The starting design was a 63-residue minibinder that laid two helices against the transcriptional regulator MntR from Planctomycetota.

Target sequence: MSPTTDYNLTASLEDYLEAIFNISAKGSVARSKDIAQMLDVSPASVTGALRTLAEKELVNYKPYGLVTLTPEGENEARRIVHKHNIIKLFFVDILGIDHNTAQQAACEAEHSFGPKIINKLVSFVEFFSRQSSQGTDLVKQFREFCNANDVGETIKEASNG

Starting binder: SPEAARAREFFGIPLFARYVERNGAKTKRDRYFLAGFHASLLPLLSEEDRREARRLYREAMRQ

A model of the two together, with the target as the first chain:
């Protein structure tokens, strides 16, 4: 079994690693309260998750509620953040989904997408983006197709009805 | 890794610029996500592209 089984991480533990990485990247010290606010969870949930992650040697739980990633924790967190950003960019840049909806969907979807799906998604977004640079704008054509066929409007009408 | 190599090839400055433009940095949570994306991207960029990515990041965070 890979360490991941690959680290035996649940979806919620992956969310904690991602939160710690993002808070630290902003130049902020990662504190338990900031993690709780970002994930909208209780302080008790944060403490339990940090204990589990520390037992897995992915975080260092320091005095005064300070949290840092171990080197292995940072590697795992970067992988999760990559998935999140790839999925979000696909939703926003290719599909034209609004920022708030795309952010929510990426947070939920990132735990289900494995490397095979992510690789294809990266290739797909790259293919569409490179066509724009070469004078054929497939993203623009796709959005015009959606507007002309009223696909988004039809779906909204059905869900509202 | 193959995923990292493809991310570098794909996550160039034009894509980061679009991300910043479309996502903004309005809430504290959005700022954390933008910071994470920026930090995850930097090792994949050339030194020239890193300078431009940092410029775009700083401008977005100034709001």
């Amino acid at each position: 079994m890979s360490p991941t089984t690959d680290y035996n991480l649940t979806a919620s533990l992956e969310d904690y690693l991602e939160a710690i990485f993002n808070i630290s990247a902003k130049g902020s010290v990662a504190r338990s309260k900031d993690i709780a606010q970002m994930l909208d969870v209780s302080p008790a949930s944060v403490t339990g998750a940090l204990r589990t992650l520390a037992e897995k040697e992915l975080v260092n739980y320091k005095p005064y509620g300070l949290v840092t990633l171990t080197p292995e924790g940072e590697n795992e967190a970067r992988r999760i953040v990559h998935k999140h950003n790839i999925i979000k960019l696909f939703f926003v840049d290719i599909l034209g989904i609004d920022h708030n909806t795309a952010q929510q969907a990426a947070c939920e979807a990132e735990h289900s997408f494995g490397p095979k799906i992510i690789n294809k998604l990266v290739s797909f977004v790259e293919f569409f983006s490179r066509q724009s640079s070469q004078g054929t704008d497939l993203v623009k054509q796709f959005r015009e197709f959606c507007n002309a066929n009223d696909v988004g409007e039809t779906i909204k009408e059905a869900s509202n009805g | 890794s193959p995923e990292a190599a493809r991310a570098r090839e794909f996550f160039g400055i034009p894509l980061f610029a679009r991300y910043v433009e479309r996502n903004g940095a309005k809430t504290k949570r959005d700022r954390y996500f933008l910071a994470g994306f920026h930090a995850s991207l930097l090792p994949l960029l050339s030194e020239e592209d890193r300078r431009e990515a940092r410029r775009l990041y700083r401008e977005a965070m100034r709001q």

All structures and binding effects were evaluated computationally, not measured.

On binder helix 1, Phe10 and Phe11 rested against target Val125 and Ile86, respectively, while Arg18 and Arg22 formed salt bridges with target Asp93. On helix 2, Tyr32 lay among target Asn22, Ile23, Lys26 and Met38, and the small Ala35, Ala39 and Ser40 followed the target surface around Ala25 and Phe21. Each trial modified the best design so far, called the template.

Trial 1 made p.Phe33Pro in helix 2, replacing a ring that touched target Met38, His84 and Gln103. For binding, the substitution was predicted to be severely detrimental. The variant could not be placed reliably on the target. Proline removed both the ring and a backbone hydrogen-bond donor, probably disturbing the helix.

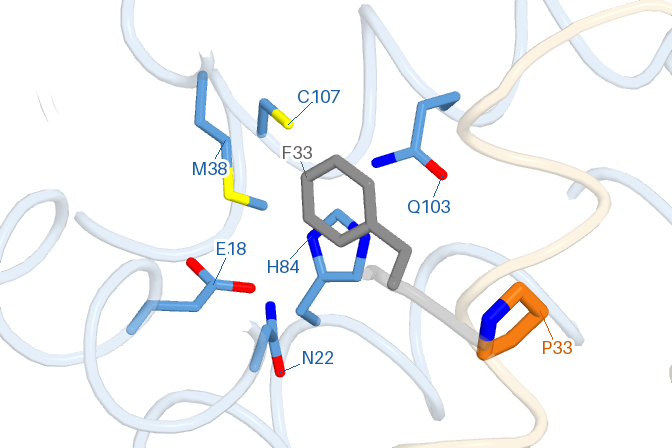
p.Phe33Pro overlaid on the template pose near target Met38, His84 and Gln103, with the old side chain gray, the new orange and target residues blue. Here and below, any dashes link polar atoms that lie close in one sampled model; some don't hold up in repeat predictions, and the text doesn't count them.

Trial 2 combined p.Ala7Leu + p.Glu9Arg + p.Arg29Tyr. In helix 1, Ala7 had no steady partner and Glu9 touched target Arg130; in helix 2, Arg29 hydrogen-bonded to the target Met38 backbone. Predicted binding surpassed that of the template, which this variant replaced. Leu7 grazed target His82 and Ile86, Arg9 grazed Glu126, and Tyr29 lay against Met38 while bonding to the Gln37 backbone. Added packing may have helped, but no substitution was tested alone.

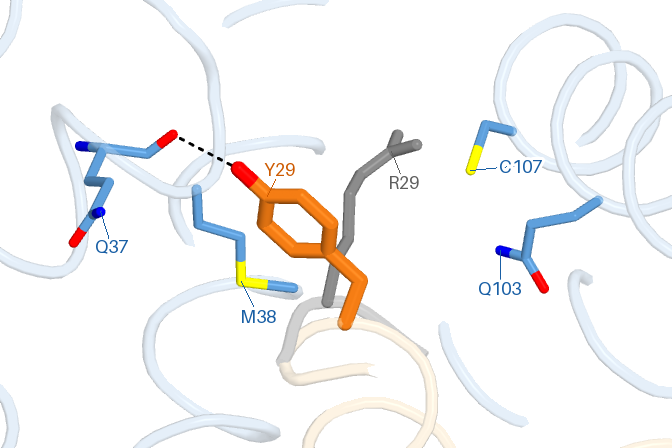
p.Arg29Tyr beside target Gln37 and Met38.

Trial 3 introduced p.Phe11Ala + p.Tyr19Glu + p.Lys28Tyr + p.Ala35Glu. Phe11 had contacted target His82, Asn85 and Ile86, Tyr19 target Lys88, Lys28 target Gln37, and Ala35 target Ala25 and Lys26. In the prediction, the variant seemed to bind far less strongly than the template. No dependable pose emerged, perhaps because helix 1 lost two aromatic side chains.

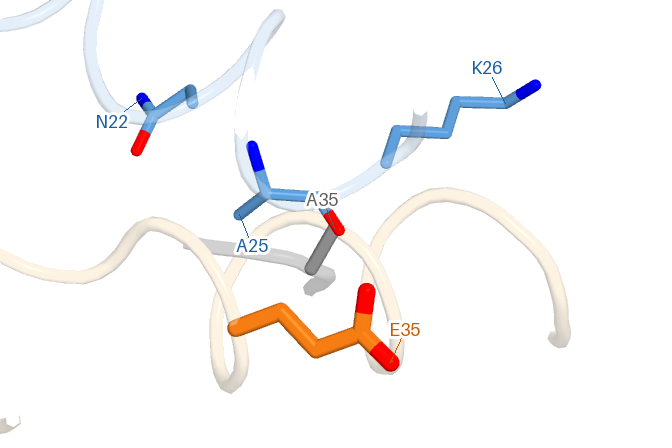
p.Ala35Glu overlaid on the template pose near target Ala25 and Lys26.

Trial 4 applied p.Lys28Gly + p.Phe37Ile + p.Ala39Gly to helix 2 residues that had met target Gln37, Asn85 and Phe21, respectively. The computed verdict was a much worse binder, with no clear placement. Glycine and beta-branched isoleucine could both have loosened the helix.

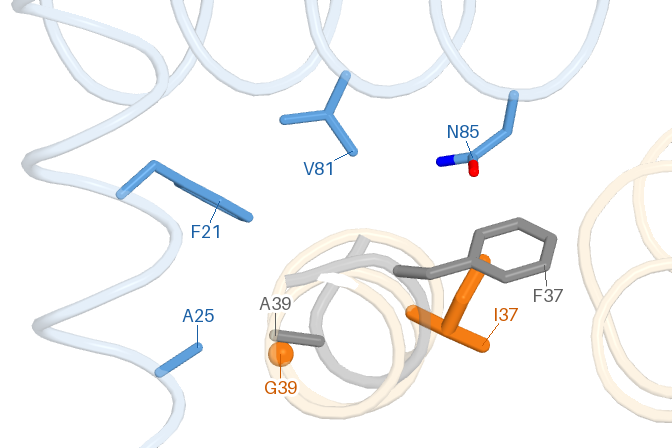
p.Phe37Ile + p.Ala39Gly overlaid on the template pose near target Phe21 and Asn85.

Trial 5 made p.Phe11Met + p.Arg18Trp + p.Tyr32Ala + p.Leu44Ala. Phe11 had sat by target Ile86, Arg18 paired with Asp93, Tyr32 lay between target Ile23 and Met38, and Leu44 grazed His82. The set was predicted to be highly detrimental to binding. Its contacts could not be assigned, though losing a salt bridge and a well-packed ring was a plausible cause.

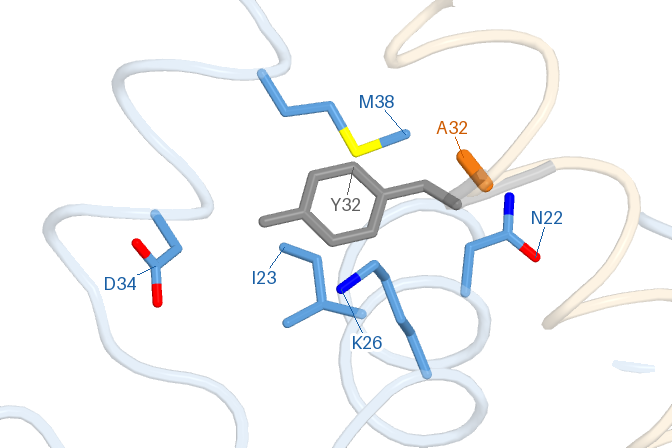
p.Tyr32Ala overlaid on the template pose near target Ile23, Lys26 and Met38.

Trial 6 tested p.Arg6Ile + p.Leu7Lys + p.Tyr32Trp + p.Phe37Trp. Arg6 had hydrogen-bonded to target Asn119 and Leu7 had brushed Ile86, while Tyr32 and Phe37 occupied the target's Ile23 and Asn85 sites. Modelled binding trailed far behind the template's, and the pose was uncertain. The larger rings may not have fitted against the target helices.

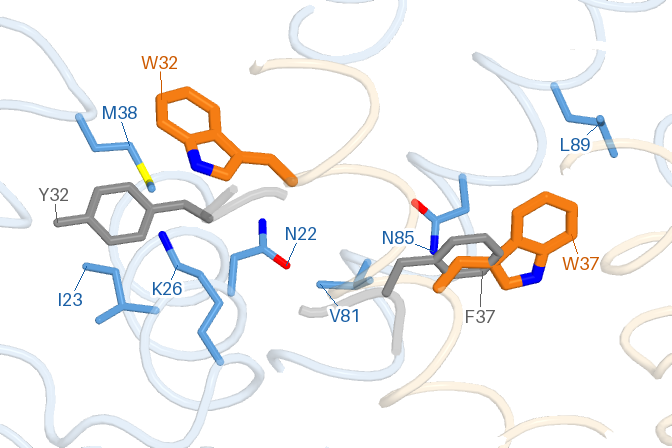
p.Tyr32Trp + p.Phe37Trp near target Ile23, Met38 and Asn85.

Trial 7 made p.Gly36His where helix 2 passed lightly over target Phe21, Asn22, Ala25 and Val81. The modelled variant appeared to bind much more weakly than the template and found no reliable position. Glycine probably allowed a close approach that left no room for a ring.

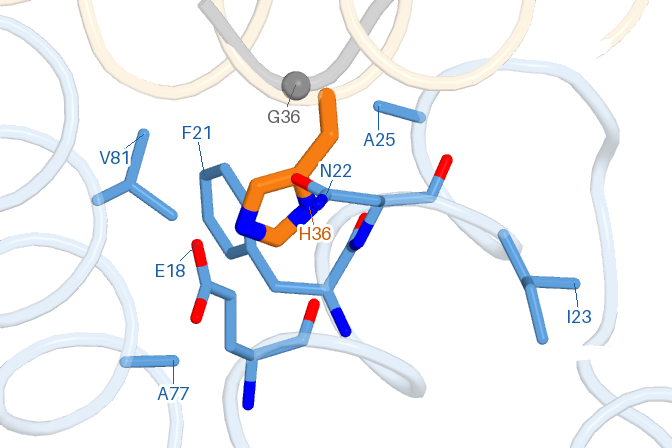
p.Gly36His overlaid on the template pose near target Phe21, Asn22, Ala25 and Val81.

Trial 8 made p.Phe33Tyr, at a ring then contacting target Met38, Gln103 and Cys107. The prediction was a better binder, and it became the template. Tyr33 retained the packing with Met38 and Gln103. A hydroxyl may have suited this partly polar site, but the contacts did not explain the gain.

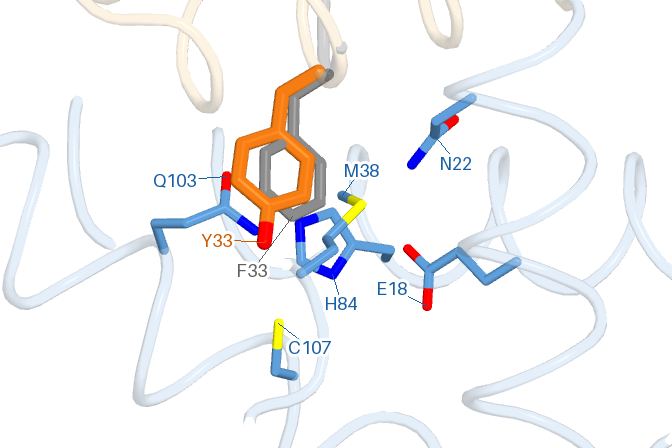
p.Phe33Tyr near target Met38, Gln103 and Cys107.

Trial 9 combined p.Lys28His + p.Asp30Ser + p.Ala35Gln in helix 2. Lys28 had hydrogen-bonded to target Gln37, Asp30 grazed His99, and Ala35 nestled against target Ala25 and Lys26. For binding, the combination was computed to be very harmful, leaving no trustworthy pose. Glutamine may have crowded the alanine's site.

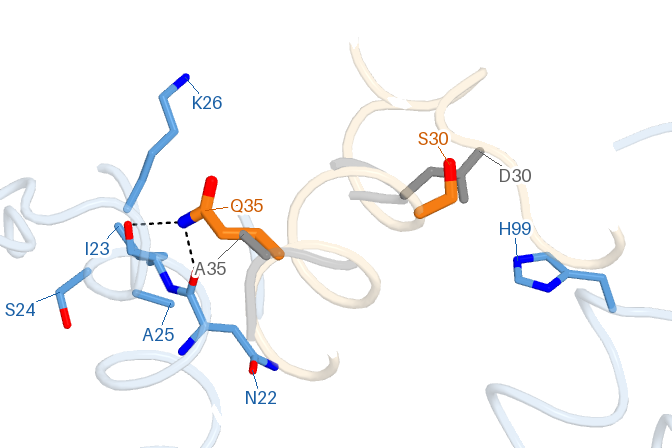
p.Asp30Ser + p.Ala35Gln near target Ala25, Lys26 and His99.

Trial 10 introduced p.Arg6Asp + p.Phe10Trp + p.Tyr33Ile. Arg6 had bonded to target Asn119, Ser123 and Glu126; Phe10 covered a patch including target Leu89, Val122 and Val125; Tyr33 met Met38 and Gln103. Predicted binding fell far short of the template's, without a settled pose. Aspartate could have repelled target Glu126, and isoleucine lacked the ring's reach.

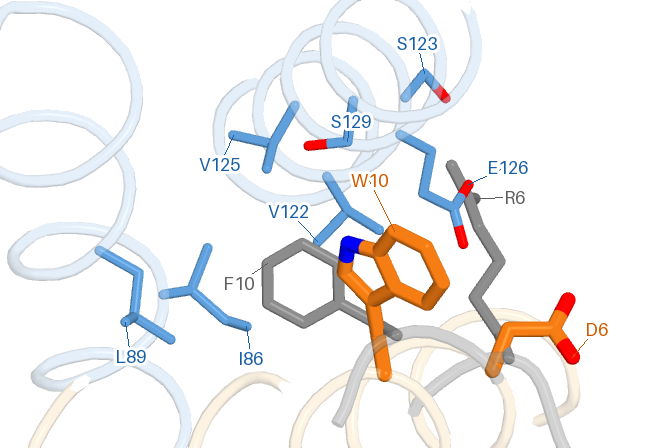
p.Arg6Asp + p.Phe10Trp overlaid on the template pose near target Val122, Ser123 and Glu126.

Trial 11 made p.Phe11Leu + p.Asn23His + p.Tyr29Arg + p.Ala35Arg. Phe11 had touched target His82 and Ile86, Asn23 hydrogen-bonded to target Lys88 and His99, Tyr29 met Gln37 and Met38, and Ala35 faced Lys26. The variant was expected to bind far less strongly than the template, and its placement was unresolved. A bulky, positive Arg35 beside target Lys26 was one possible cause.

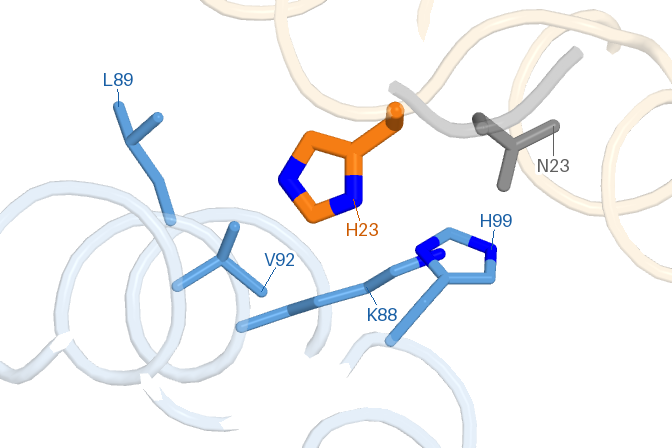
p.Asn23His near target Lys88, Val92 and His99.

Trial 12 tested p.Asp30Phe + p.Tyr33Phe + p.Ala35Tyr, at residues that had touched target His99, Met38 with Gln103, and Ala25 with Lys26, respectively. The computation indicated a far worse binder with no dependable arrangement. Since earlier templates had accommodated Phe33, the added bulk at binder positions 30 and 35 was the likelier problem.

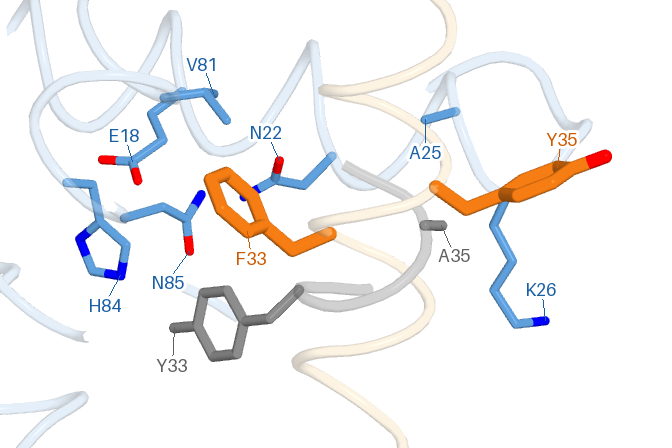
p.Tyr33Phe + p.Ala35Tyr overlaid on the template pose near target Ala25, Lys26 and His84.

Trial 13 combined p.Arg6Met + p.Phe10Met + p.Arg18Glu + p.Tyr29Lys. The arginines had paired with target Glu126 and Asp93, Phe10 covered the Val122 patch, and Tyr29 lay on Met38. The predicted effect on binding was strongly detrimental. Met6 touched only target Asn119, Met10 covered less of the patch, and Glu18 faced the like-charged Asp93, although Lys29 still held Met38. Lost charge pairing and thinner packing probably both contributed.

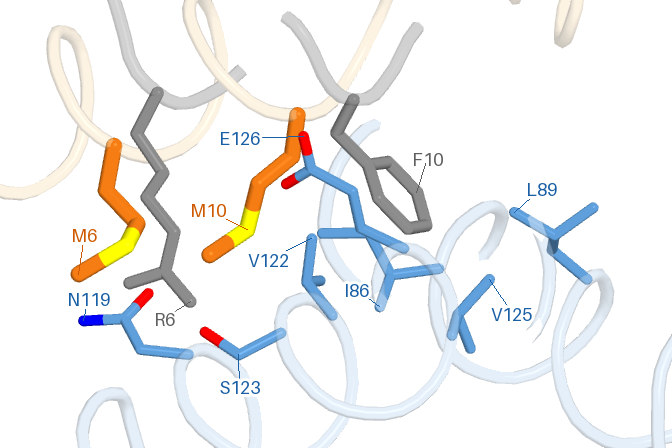
p.Arg6Met + p.Phe10Met near target Asn119, Val122 and Glu126.

Trial 14 made p.Arg9Glu + p.Phe11Tyr + p.Asn23Ile + p.Tyr29Arg. Arg9 had grazed target Glu126, Phe11 touched His82 and Ile86, Asn23 bonded to target Lys88 and His99, and Tyr29 met Gln37 and Met38. Computed binding exceeded the template's, and all four substitutions were carried forward. Ile23 lay against target Lys88, Leu89 and Val92, Tyr11 met target Val122, and binder Tyr19 gained a hydrogen bond to Asn85. Glu9 and Arg29, both restored starting residues, made little or no contact. Nonpolar packing along helix 1 may have outweighed the lost hydrogen bonds, though the credit could not be divided.

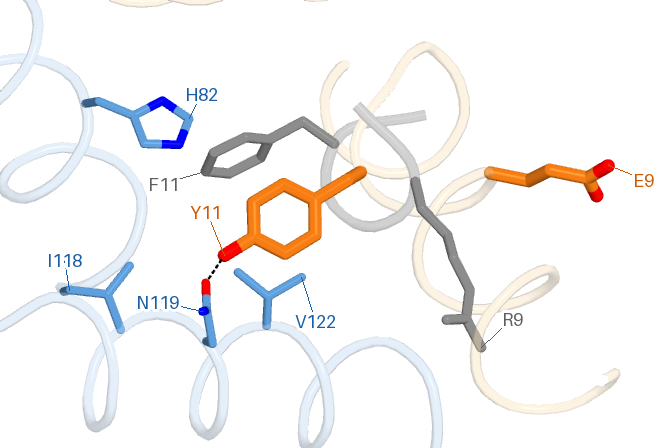
p.Arg9Glu + p.Phe11Tyr near target His82 and Val122, with the earlier binder overlaid on the variant's pose.

Trial 15 introduced p.Arg6Val + p.Phe10Leu + p.Ser40Arg. Arg6 had touched target Glu126 and Arg130; Phe10 target Val122, Val125 and Glu126; and Ser40 target Phe21, Arg78, Val81 and His82. As modelled, the variant seemed to bind much less strongly than the template. Val6 and Leu10 had no steady partners, probably being too short, while Arg40 kept only Arg78 and His82.

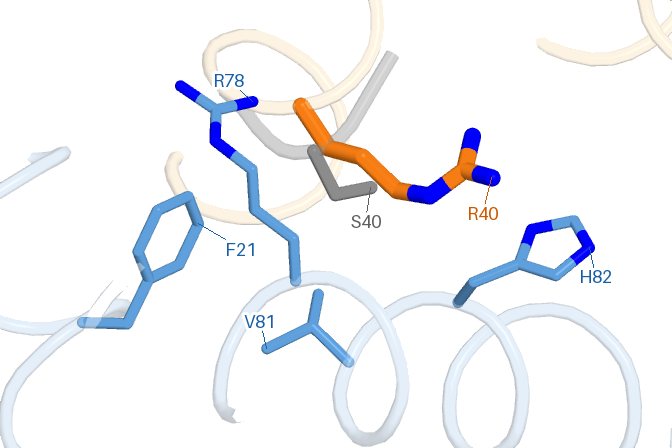
p.Ser40Arg near target Phe21, Arg78, Val81 and His82.

Trial 16 applied p.Phe10Trp + p.Tyr11Arg + p.Tyr19Val + p.Ile23Val to helix 1. Phe10 and Tyr11 had shared target Val122, Tyr19 met Asn85 and Leu89, and Ile23 reached Val92. The predicted result was a worse binder. Trp10 preserved the old contacts and Arg11 added a hydrogen bond to target Asn119, but Val19 lost Asn85 and Val23 lost Val92. The valines' shorter reach may have been responsible.

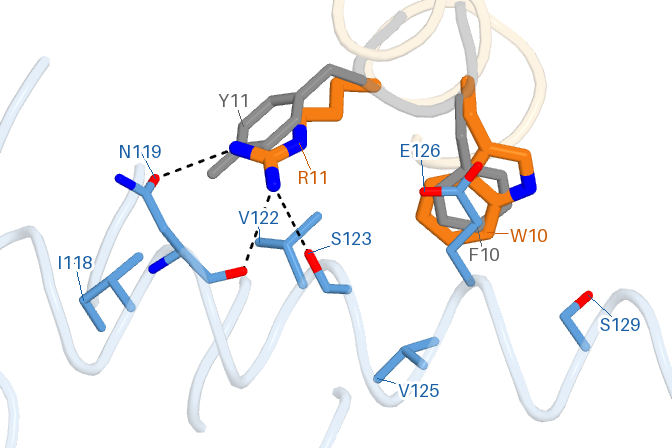
p.Phe10Trp + p.Tyr11Arg near target Asn119, Val122 and Val125.

Trial 17 tested p.Arg6Glu + p.Arg22Met + p.Leu41Glu. Arg6 had lain against target Glu126 and Arg130, Arg22 paired with Asp93 while touching Leu89, and Leu41 contacted target His82. For binding, these substitutions were predicted to be very damaging. No reliable complex resulted, plausibly because a salt bridge disappeared and an acid arrived beside target Glu126.

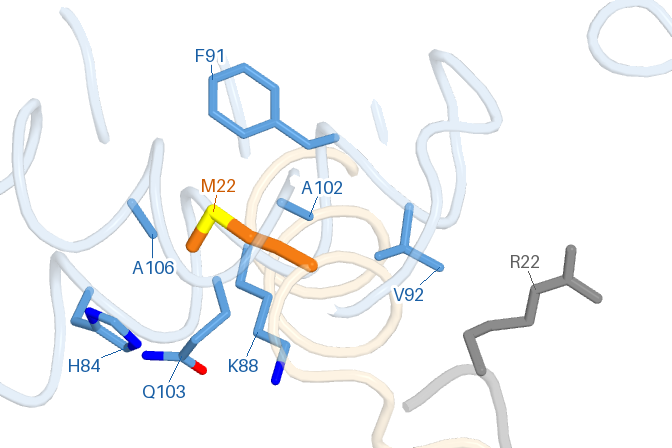
p.Arg22Met overlaid on the template pose near target Lys88 and Val92.

Trial 18 made p.Tyr11Leu + p.Tyr32Arg + p.Gly36Asn. Tyr11 had touched target Val122, Tyr32 filled the site by target Ile23 and Met38, and Gly36 skimmed Phe21 and its neighbours. Predicted binding lagged far behind the template's, with no credible pose. Arg32 may have repelled target Lys26, and Asn36, like histidine earlier, may have been too large.

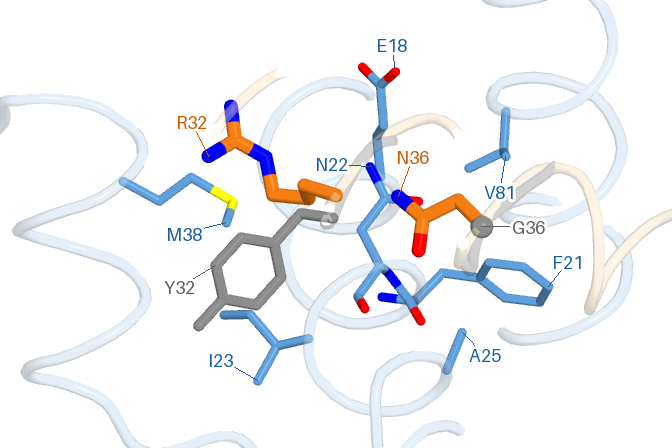
p.Tyr32Arg + p.Gly36Asn overlaid on the template pose near target Phe21, Asn22 and Met38.

The best design came from trial 14 and was predicted to bind far better than the start, from which it differed by p.Ala7Leu + p.Phe11Tyr + p.Asn23Ile + p.Phe33Tyr.

Final binder: SPEAARLREFYGIPLFARYVERIGAKTKRDRYYLAGFHASLLPLLSEEDRREARRLYREAMRQ

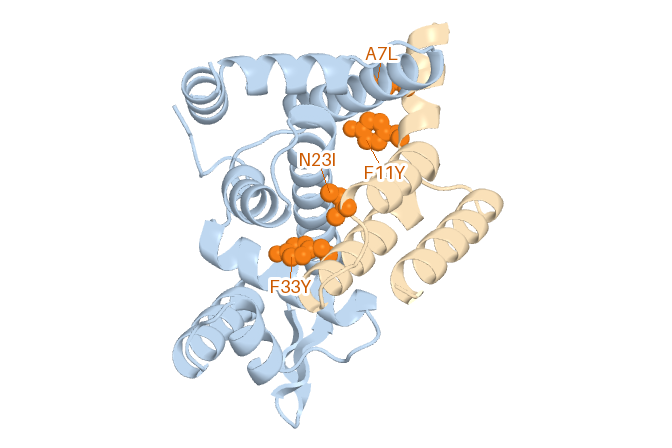
The final complex, with the target pale blue, the binder pale orange and side chains that differ from the start as orange spheres.

On binder helix 1, the predictions favored substantial nonpolar or aromatic side chains: Leu7, Phe10, Tyr11 and Leu15 around target Val122, and Tyr19 and Ile23 around target Leu89. They also favored keeping Arg18 and Arg22 opposite target Asp93, and Arg6 beside target Glu126.

On helix 2, they favored rings interspersed with small residues. Binder Tyr32 packed by target Ile23 and Met38, Tyr33 hydrogen-bonded to target Gln103 in the final complex, and Phe37 covered target Asn85 and Ile86. Binder Ala35, Gly36, Ala39 and Ser40 apparently let the helix lie close to target Phe21 and Ala25.

The clearest things to avoid were proline at binder position 33 and histidine at 36, each tested alone. Less directly, the combined substitutions argued against bulk at 35, acids facing target Asp93 or Glu126, and removing the rings at 10 or 32.